A minibinder for a Solanaceae PPR protein, mutation by mutation

The surface this binder covers lies near the C-terminal end of the target sequence, which comes from a Solanaceae pentatricopeptide repeat (PPR) protein. Helices and their adjoining loops form a largely hydrophobic patch there, mixed with polar and charged groups. The binder is a helical miniprotein of 94 residues. All structures and binding outcomes here are computed, and none has been checked by experiment.

Target sequence: MSLFNKLERKTEFIDITSYNIIINGLCKNGELDKAHAIFQKLSSMGLLPDVRTYTTMITGFCLQGLLDEAKDMLRKMEGDNCLPNNVTYNVIVQGYLRCRKLNEMVTFMNEMTGKGFSFDATTTKLLVKEISENPSILEMIPELHTEKKK

Starting binder: SPEEREAARAKLLAEIIAALREPKLPKAIAFELFRTARKVAKRSKLRDFVEKVLDELLEDVLARHDSSPIKNSPESKRKIAAEKKAFQEKLARE

Computed backbone of the complex, before any changes:
């Protein structure tokens, strides 16, 4: 009874930053199901996921090749009024590049460019490797134009 | 090691340069590649050589995507020079 109460009080002090660390560790250890279960319970713990929480889950899905789940998480964060940032988009584009899902990757490239985001070094390295190995993919990537004025 | 990091930088720079020579490379992708290449080159022993190559490639990329009805016109050349200058100034601020 007393030990159980002490453990409950300790978990009451665990904030979203601490859960982000736990979720990230589980994802990197290949324990995605456990990370996802914690993520789903955050609201019942009185905690709101932040951009880092969603981006960590997206990374976990991408590492397992679960691209549909990664996409669903991206749309969930938008629906929860948590806007994806440049890191979020680079992570999901890298996931699609690693899985050679180039047609679907173009969708995220268009969104990314339209929001003024840019590739990081890791995304660039993956893309130039794919171009070197299969130059014909350039015919599948549409011209990226973002028209910001009328 | 420092030697391994320099070798990795040189390899990435060579790969970026090769990609920038692809004739069907979209302009927005080319600009992202230029941004990365200049960042990597800044830390490389090959900086001066790479920056010269990138300067020439930027003109070539902009010329490939020039929509002017008359190629190499004075207006087309002025537009390309202005766009090159604007992009280089943006990179210098980053």
């Amino acid at each position: 009874m007393s030990l159980f109460n002490k453990l409950e009080r300790k978990t009451e002090f665990i904030d979203i930053t601490s859960y982000n660390i736990i979720i990230n560790g589980l994802c990197k250890n290949g324990e995605l199901d456990k990370a996802h279960a914690i993520f789903q319970k955050l609201s019942s713990m009185g905690l709101l996921p932040d951009v880092r929480t969603y981006t960590t889950m997206i990374t976990g899905f991408c590492l397992q090749g679960l691209l549909d789940e990664a996409k669903d998480m991206l749309r969930k964060m938008e629906g929860d009024n948590c806007l994806p940032n440049n890191v979020t988009y680079n992570v999901i584009v890298q996931g699609y590049l690693r899985c050679r899902k180039l047609n679907e990757m173009v969708t995220f490239m268009n969104e990314m460019t339209g929001k003024g985001f840019s590739f990081d070094a890791t995304t660039t390295k993956l893309l130039v490797k794919e171009i070197s190995e299969n130059p014909s993919i350039l015919e599948m990537i549409p011209e990226l134009h973002t028209e910001k004025k009328k | 090691s420092p030697e391994e990091r320099e070798a990795a930088r040189a390899k990435l720079l060579a790969e970026i340069i090769a990609a920038l020579r692809e004739p069907k490379l979209p302009k927005a992708i080319a600009f992202e590649l230029f941004r990365t290449a200049r960042k990597v080159a800044k830390r490389s022993k090959l900086r001066d050589f790479v920056e010269k190559v990138l300067d020439e490639l930027l003109e070539d990329v902009l010329a490939r995507h020039d929509s002017s009805p008359i190629k190499n016109s004075p207006e087309s050349k002025r537009k390309i020079a202005a766009e090159k200058k604007a992009f280089q100034e943006k990179l210098a601020r980053e």

The binder meets the target with its first two helices and the loop between them. Each step mutates the reference, meaning the best design so far, and is judged against it. Mutations carry forward only when a variant becomes the new reference.

Step 1 is p.Glu32Arg, in helix 2. The glutamate rests against target Ser118 and Phe119 and hydrogen-bonds to the Phe119 backbone. Per the model, binding moves downward relative to the reference. The variant has no reliable placement, so its contacts cannot be read, but arginine may be too long to keep that backbone bond.

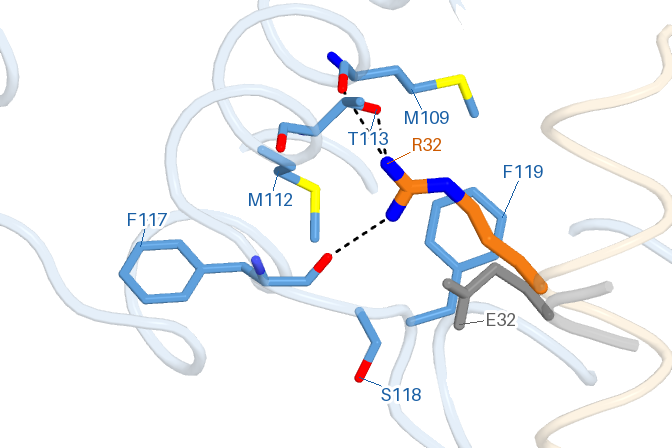
Binder p.Glu32Arg near target Phe117, Ser118 and Phe119, with the old side chain gray, the new one orange and target residues blue. These views use one predicted model apiece and draw its polar contacts as dashes; some don't hold up in repeat predictions, and the text doesn't count them.

Step 2, p.Thr36Leu, changes a helix 2 threonine that touches target Ala121 and Thr124 and hydrogen-bonds to the latter. The variant's predicted affinity decreases. Its position on the target is uncertain. Leucine is bulkier and has no hydroxyl, and either difference could be responsible.

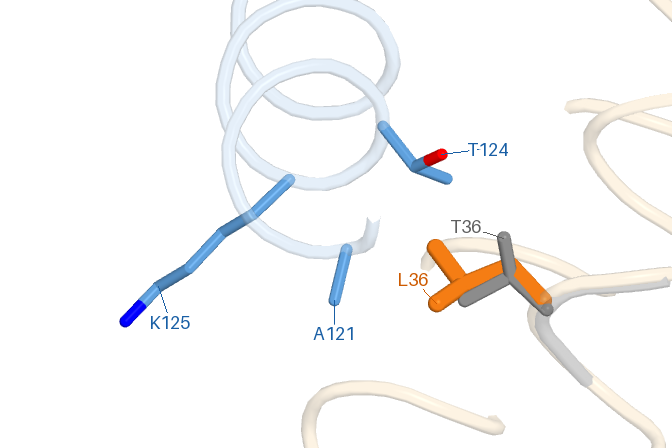
Binder p.Thr36Leu, overlaid on the reference pose, with target Ala121, Thr124 and Lys125.

Step 3 is p.Leu12Met, in helix 1, where the leucine leans on target Lys125. Checked in silico, it looks like a downgrade. No trustworthy complex emerges; perhaps flexible methionine offers a less defined packing surface.

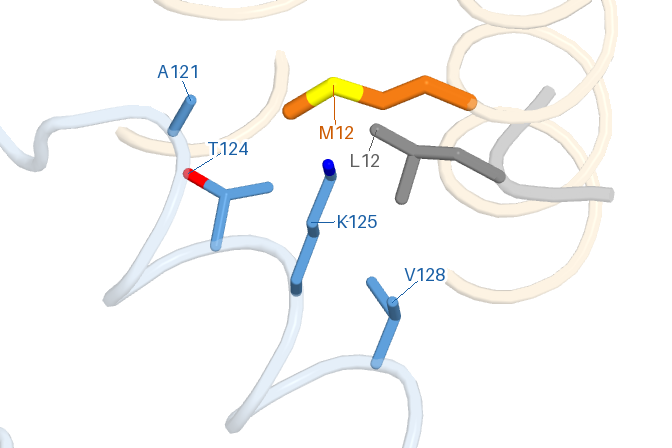
Binder p.Leu12Met with target Ala121, Thr124, Lys125 and Val128.

Step 4, p.Glu22Asp, shortens a residue in the connecting loop that lies against target Leu138. Once it is introduced, the design becomes a weaker binder in the prediction and cannot be placed with confidence. The charge is unchanged, which suggests that reach matters here.

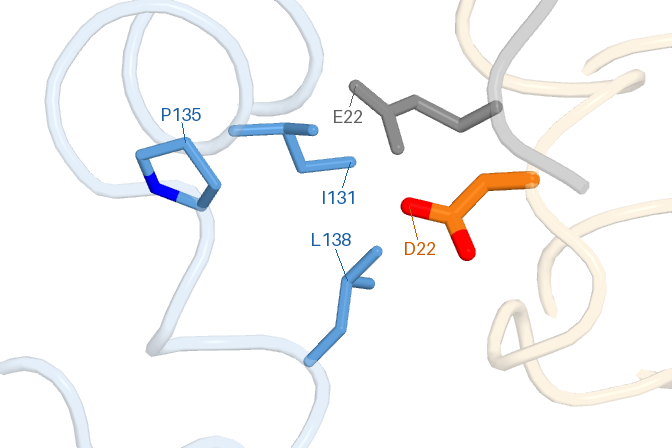
Binder p.Glu22Asp with target Ile131, Pro135 and Leu138.

Step 5, p.Ile16Glu, replaces a helix 1 isoleucine in contact with target Thr124. Should it be adopted, the target is expected to be held about equally tightly, so the reference stays. The binder takes a different pose, in which Glu16 has no consistent partner. The tie therefore says little about whether the original interface tolerates a charge here.

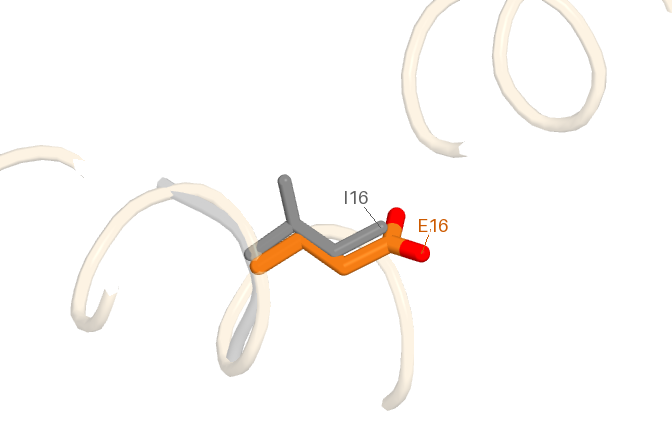
Binder p.Ile16Glu, with the old binder overlaid on the new pose and no target residue near enough to draw.

Step 6, p.Glu22Ser, returns to the loop glutamate beside target Leu138. Modelled binding moves downward, and no dependable pose is found. Serine drops the negative charge but, like aspartate, is short, again pointing to lost reach.

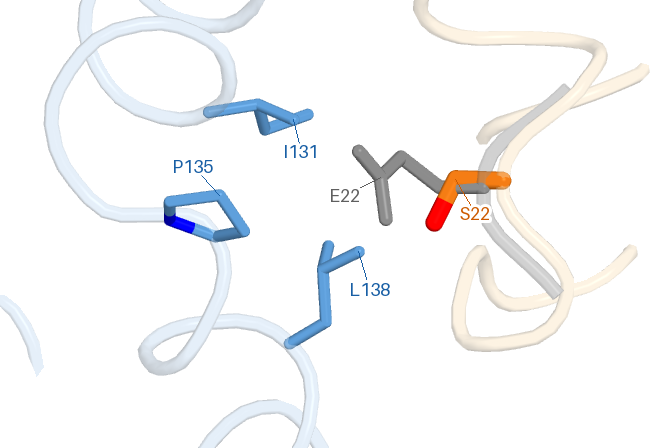
Binder p.Glu22Ser, overlaid on the reference pose, with target Ile131, Pro135 and Leu138.

Step 7 is p.Leu25Phe, at a loop leucine that only grazes target Ile131 and Leu138. Computed affinity decreases. The model cannot settle on a complex, so no contacts explain the result, though the ring may simply lack room.

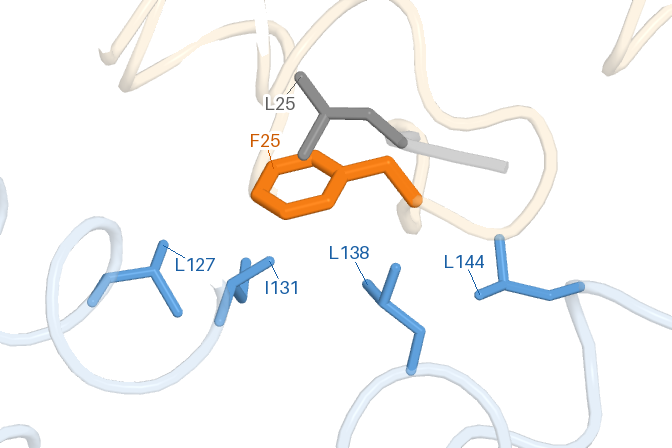
Binder p.Leu25Phe with target Leu127, Ile131, Leu138 and Leu144.

Step 8, p.Glu22Arg, puts a longer, positive side chain in place of the glutamate on target Leu138. In silico it looks like a large upgrade, and the variant becomes the reference. Arg22 lies across target Ile131, Pro135 and Leu138. Elsewhere, binder Pro26, Ile29 and Leu33 pick up target Val106, Met105 and Leu127 respectively, while binder Ala19 leaves Val128 and Ile131. Arg22 shows no salt bridge, so the likely benefit is its long chain covering nonpolar surface, which fits the losses with aspartate and serine.

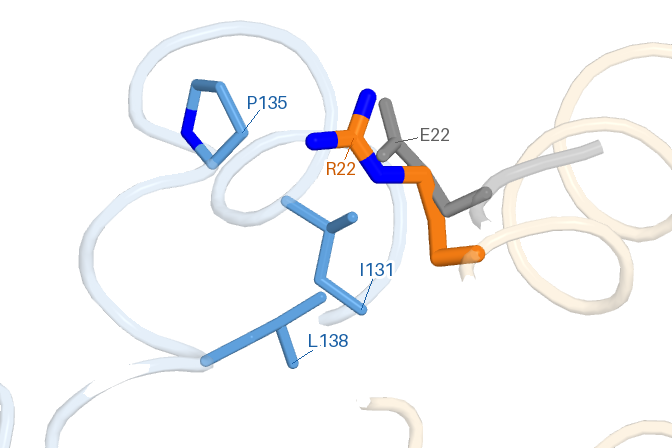
Binder p.Glu22Arg with target Ile131, Pro135 and Leu138.

Step 9 combines p.Ser1Gly and p.Glu32Val. Ser1 has no lasting target contact, while Glu32 now touches target Met109, Ser118 and Phe119 and keeps its backbone bond. With both introduced, the design is predicted to become a much weaker binder. Gly1 remains uninvolved, and Val32 keeps Met109 and Phe119 but loses Ser118 and the hydrogen bond. Valine is the likelier cause, although this pair does not isolate it.

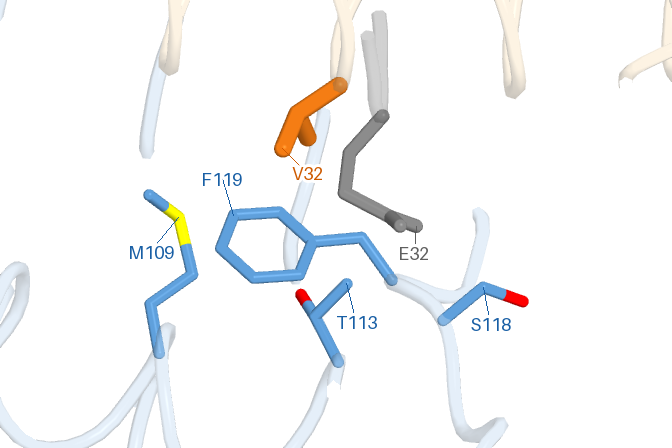
Binder p.Glu32Val with target Met109, Thr113, Ser118 and Phe119.

Step 10, p.Thr36Lys, replaces the threonine hydrogen-bonded to target Thr124. Should it be adopted, the target is expected to be held far more weakly. No convincing pose results. Since both leucine and lysine lose ground, this site probably needs a small side chain with a well-placed hydroxyl.

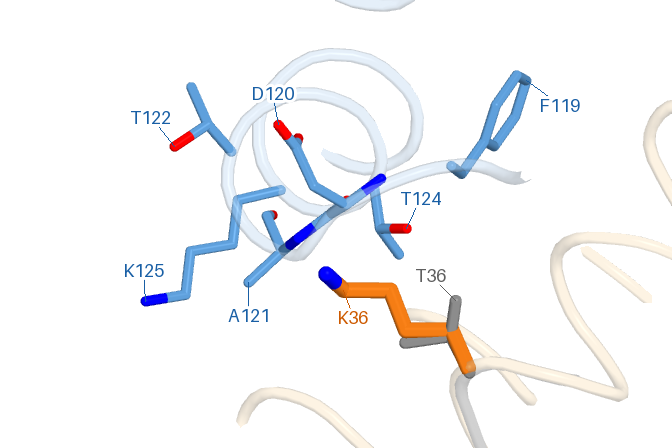
Binder p.Thr36Lys, overlaid on the reference pose, near target Ala121, Thr124 and Lys125.

Step 11, p.Lys24Glu, reverses the charge of a loop lysine that just brushes target Leu138 and Glu143 in the reference. Per the model, binding moves sharply downward. Glu24 rests on Leu138, and binder Ile29 loses target Leu127. Repulsion is a plausible reason, because target Glu143 is close, as is Glu139, the lysine's salt-bridge partner in the starting design.

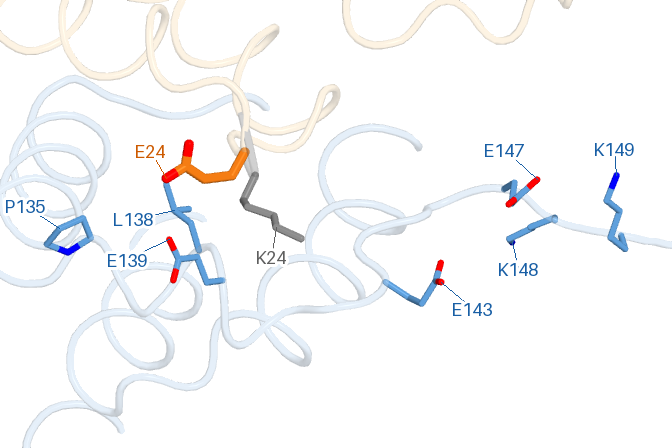
Binder p.Lys24Glu near target Leu138, Glu139, Glu143 and Glu147.

Step 12 is p.Ile29Tyr, in helix 2, where the isoleucine sits among target Met105, Val106, Met109 and Leu127. Predicted affinity decreases greatly, and the binding mode is left unresolved. A large ring with a polar tip probably fits poorly in this hydrophobic cluster.

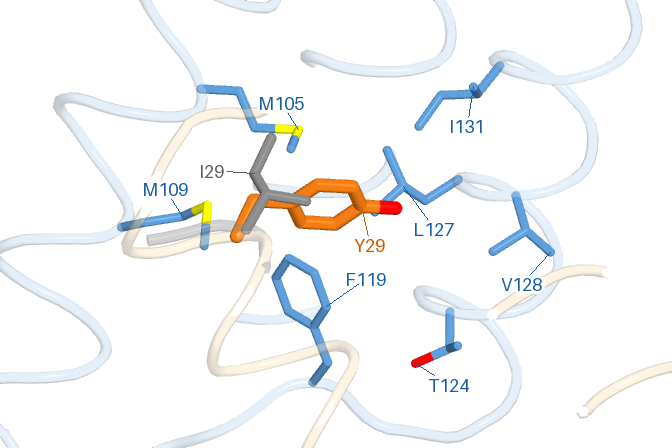
Binder p.Ile29Tyr, overlaid on the reference pose, near target Met105, Met109, Phe119 and Leu127.

Step 13, p.Glu32Gln, swaps acid for amide at the residue that contacts target Met109, Ser118 and Phe119. Checked computationally, it looks like an upgrade, and it joins Arg22 in the reference. Gln32 hydrogen-bonds to the backbones of both target Phe117 and Phe119. The pose shifts: binder Ala19 regains target Val128, Ala28 meets target Leu144, and the Lys27 backbone bonds to target Glu143, while contacts with Met105 and Val106 are lost. Glutamine keeps glutamate's length but can donate hydrogen bonds as well as accept them, which probably suits exposed backbone.

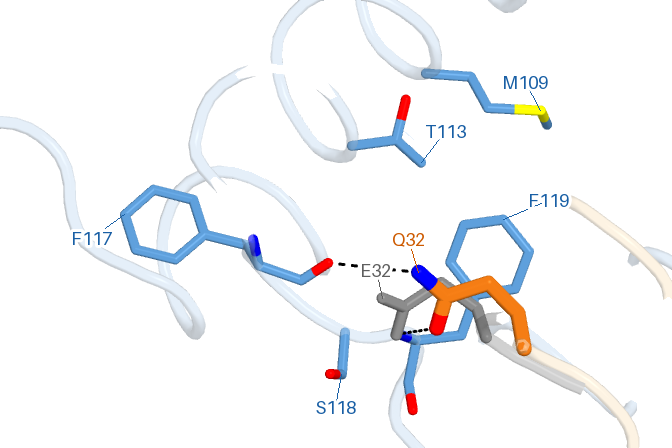
Binder p.Glu32Gln near target Phe117, Ser118 and Phe119.

Step 14 pairs p.Gln32Val with p.Arg35Gln in helix 2. Gln32 holds the backbone of target Phe117 and Phe119, and Arg35 skims target Ser118. Once both are introduced, the modelled design becomes a far weaker binder. Val32 touches target Met109 and Phe119 without hydrogen bonds, Gln35 stays marginal, and the bond from binder Lys27 to target Glu143 disappears. Valine is again not tested alone, but its presence in both losing pairs suggests that packing cannot replace the backbone bonds.

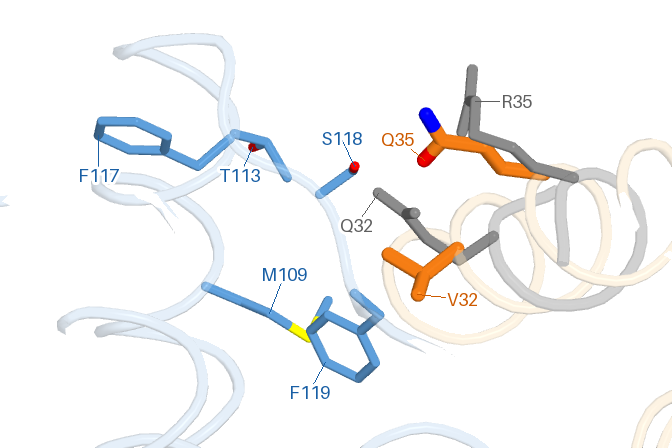
Binder p.Gln32Val and p.Arg35Gln near target Met109, Phe117, Ser118 and Phe119.

Step 15 pairs p.Leu12Phe with p.Ala28Ser. Leu12, in helix 1, contacts target Lys125, and Ala28, in helix 2, contacts target Leu144. With the pair adopted, the target is expected to be held more tightly, and both enter the reference. Phe12 spreads over target Ala121, Thr124 and Lys125. Ser28 stays against Leu144 and hydrogen-bonds to its backbone and to target Glu143. Binder Pro26 gains target Pro142, although some contacts go, including the bond from Gln32 to target Phe117. A rigid ring may pack better than methionine did, and a hydroxyl suits the target loop's polar groups, but the credit cannot be divided.

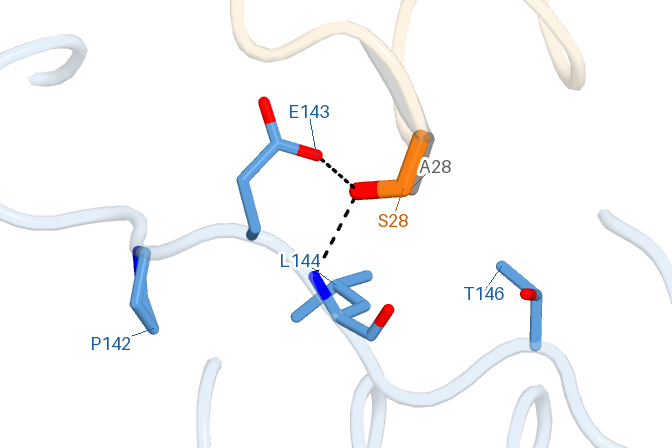
Binder p.Ala28Ser with target Pro142, Glu143, Leu144 and Thr146.

Step 16, p.Gln32Thr, shortens the residue that lies along target Ser118 and bonds to the Phe119 backbone. Computed binding moves steeply downward. Thr32 retains only packing with Phe119, and binder Phe12, Arg22 and Ser28 each give up a contact. Polarity alone seems insufficient, as threonine is probably too short to reach the backbone.

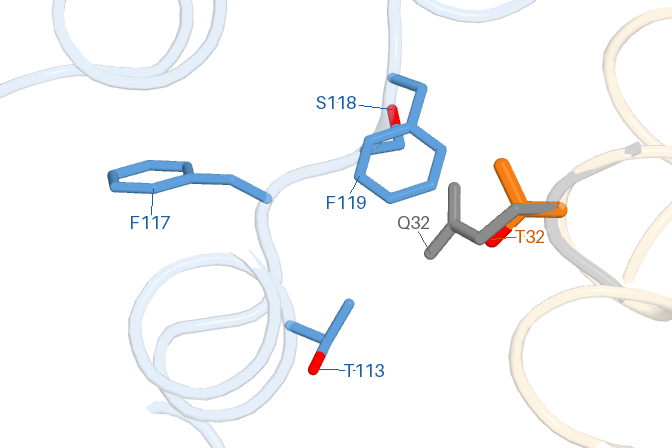
Binder p.Gln32Thr with target Thr113, Phe117, Ser118 and Phe119.

Step 17 combines p.Ile29Arg and p.Gln32Lys. Ile29 now nestles against target Phe119, Ile141 and Leu144, and Gln32 bonds to the Phe119 backbone. The variant's predicted affinity decreases greatly. The binder adopts another pose, where neither new residue steadily touches the target. Burying a charge at 29 and disturbing the bond at 32 could each contribute.

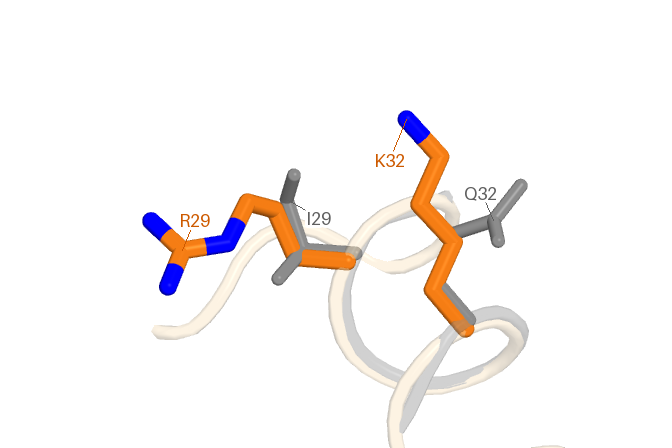
Binder p.Ile29Arg and p.Gln32Lys, with the old binder overlaid on the new pose and no target residue near enough to draw.

Step 18 combines p.Glu15Trp and p.Pro26His. Glu15, in helix 1, makes glancing contact with target Val128, while Pro26, in the loop, sits against target Ile141, Pro142 and Glu143. In silico this looks like a large downgrade, with no credible docking. Losing proline may loosen the loop, or tryptophan may crowd the interface; the two effects cannot be separated.

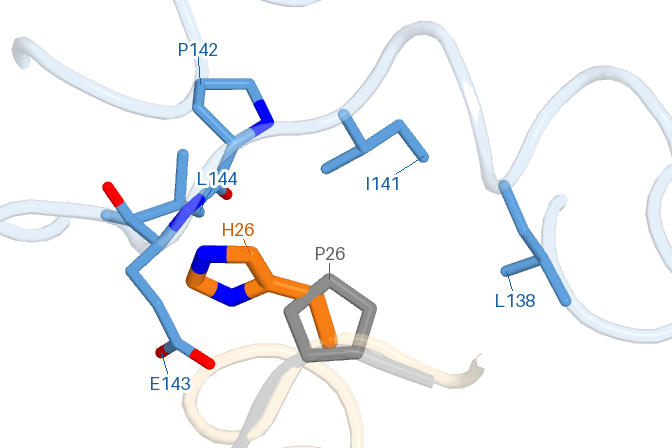
Binder p.Pro26His, overlaid on the reference pose, near target Ile141, Pro142 and Glu143.

The best design overall is the reference from step 15, carrying p.Leu12Phe, p.Glu22Arg, p.Ala28Ser and p.Glu32Gln. It is predicted to bind far better than the start, and its interface is modelled with confidence.

Final binder: SPEEREAARAKFLAEIIAALRRPKLPKSIAFQLFRTARKVAKRSKLRDFVEKVLDELLEDVLARHDSSPIKNSPESKRKIAAEKKAFQEKLARE

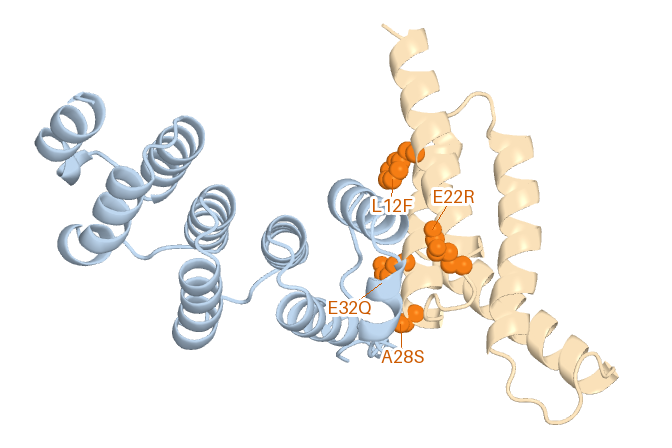
The final complex, with the target pale blue, the binder pale orange and the side chains that differ from the start as orange spheres.

Against this target, the predictions favor closely fitted side chains along binder helix 2. Position 32 does best with glutamine, which reaches the backbone of target Phe119; variants with shorter or positive residues there all lose. Position 36 favors threonine over leucine or lysine, bonded to target Thr124. Position 29 favors a compact hydrophobe such as isoleucine, with tyrosine and probably arginine to be avoided.

In the binder's loop, the predictions favor long arginine at 22 over short residues, covering target Ile131, Pro135 and Leu138. They also favor lysine over an acid at 24, near target Glu139, and leucine over phenylalanine at 25, with weaker evidence for keeping Pro26. Phenylalanine at 12 and serine at 28 are favored as a pair, one covering the target helix around Thr124 and the other hydrogen-bonding to the target loop at Glu143 and Leu144.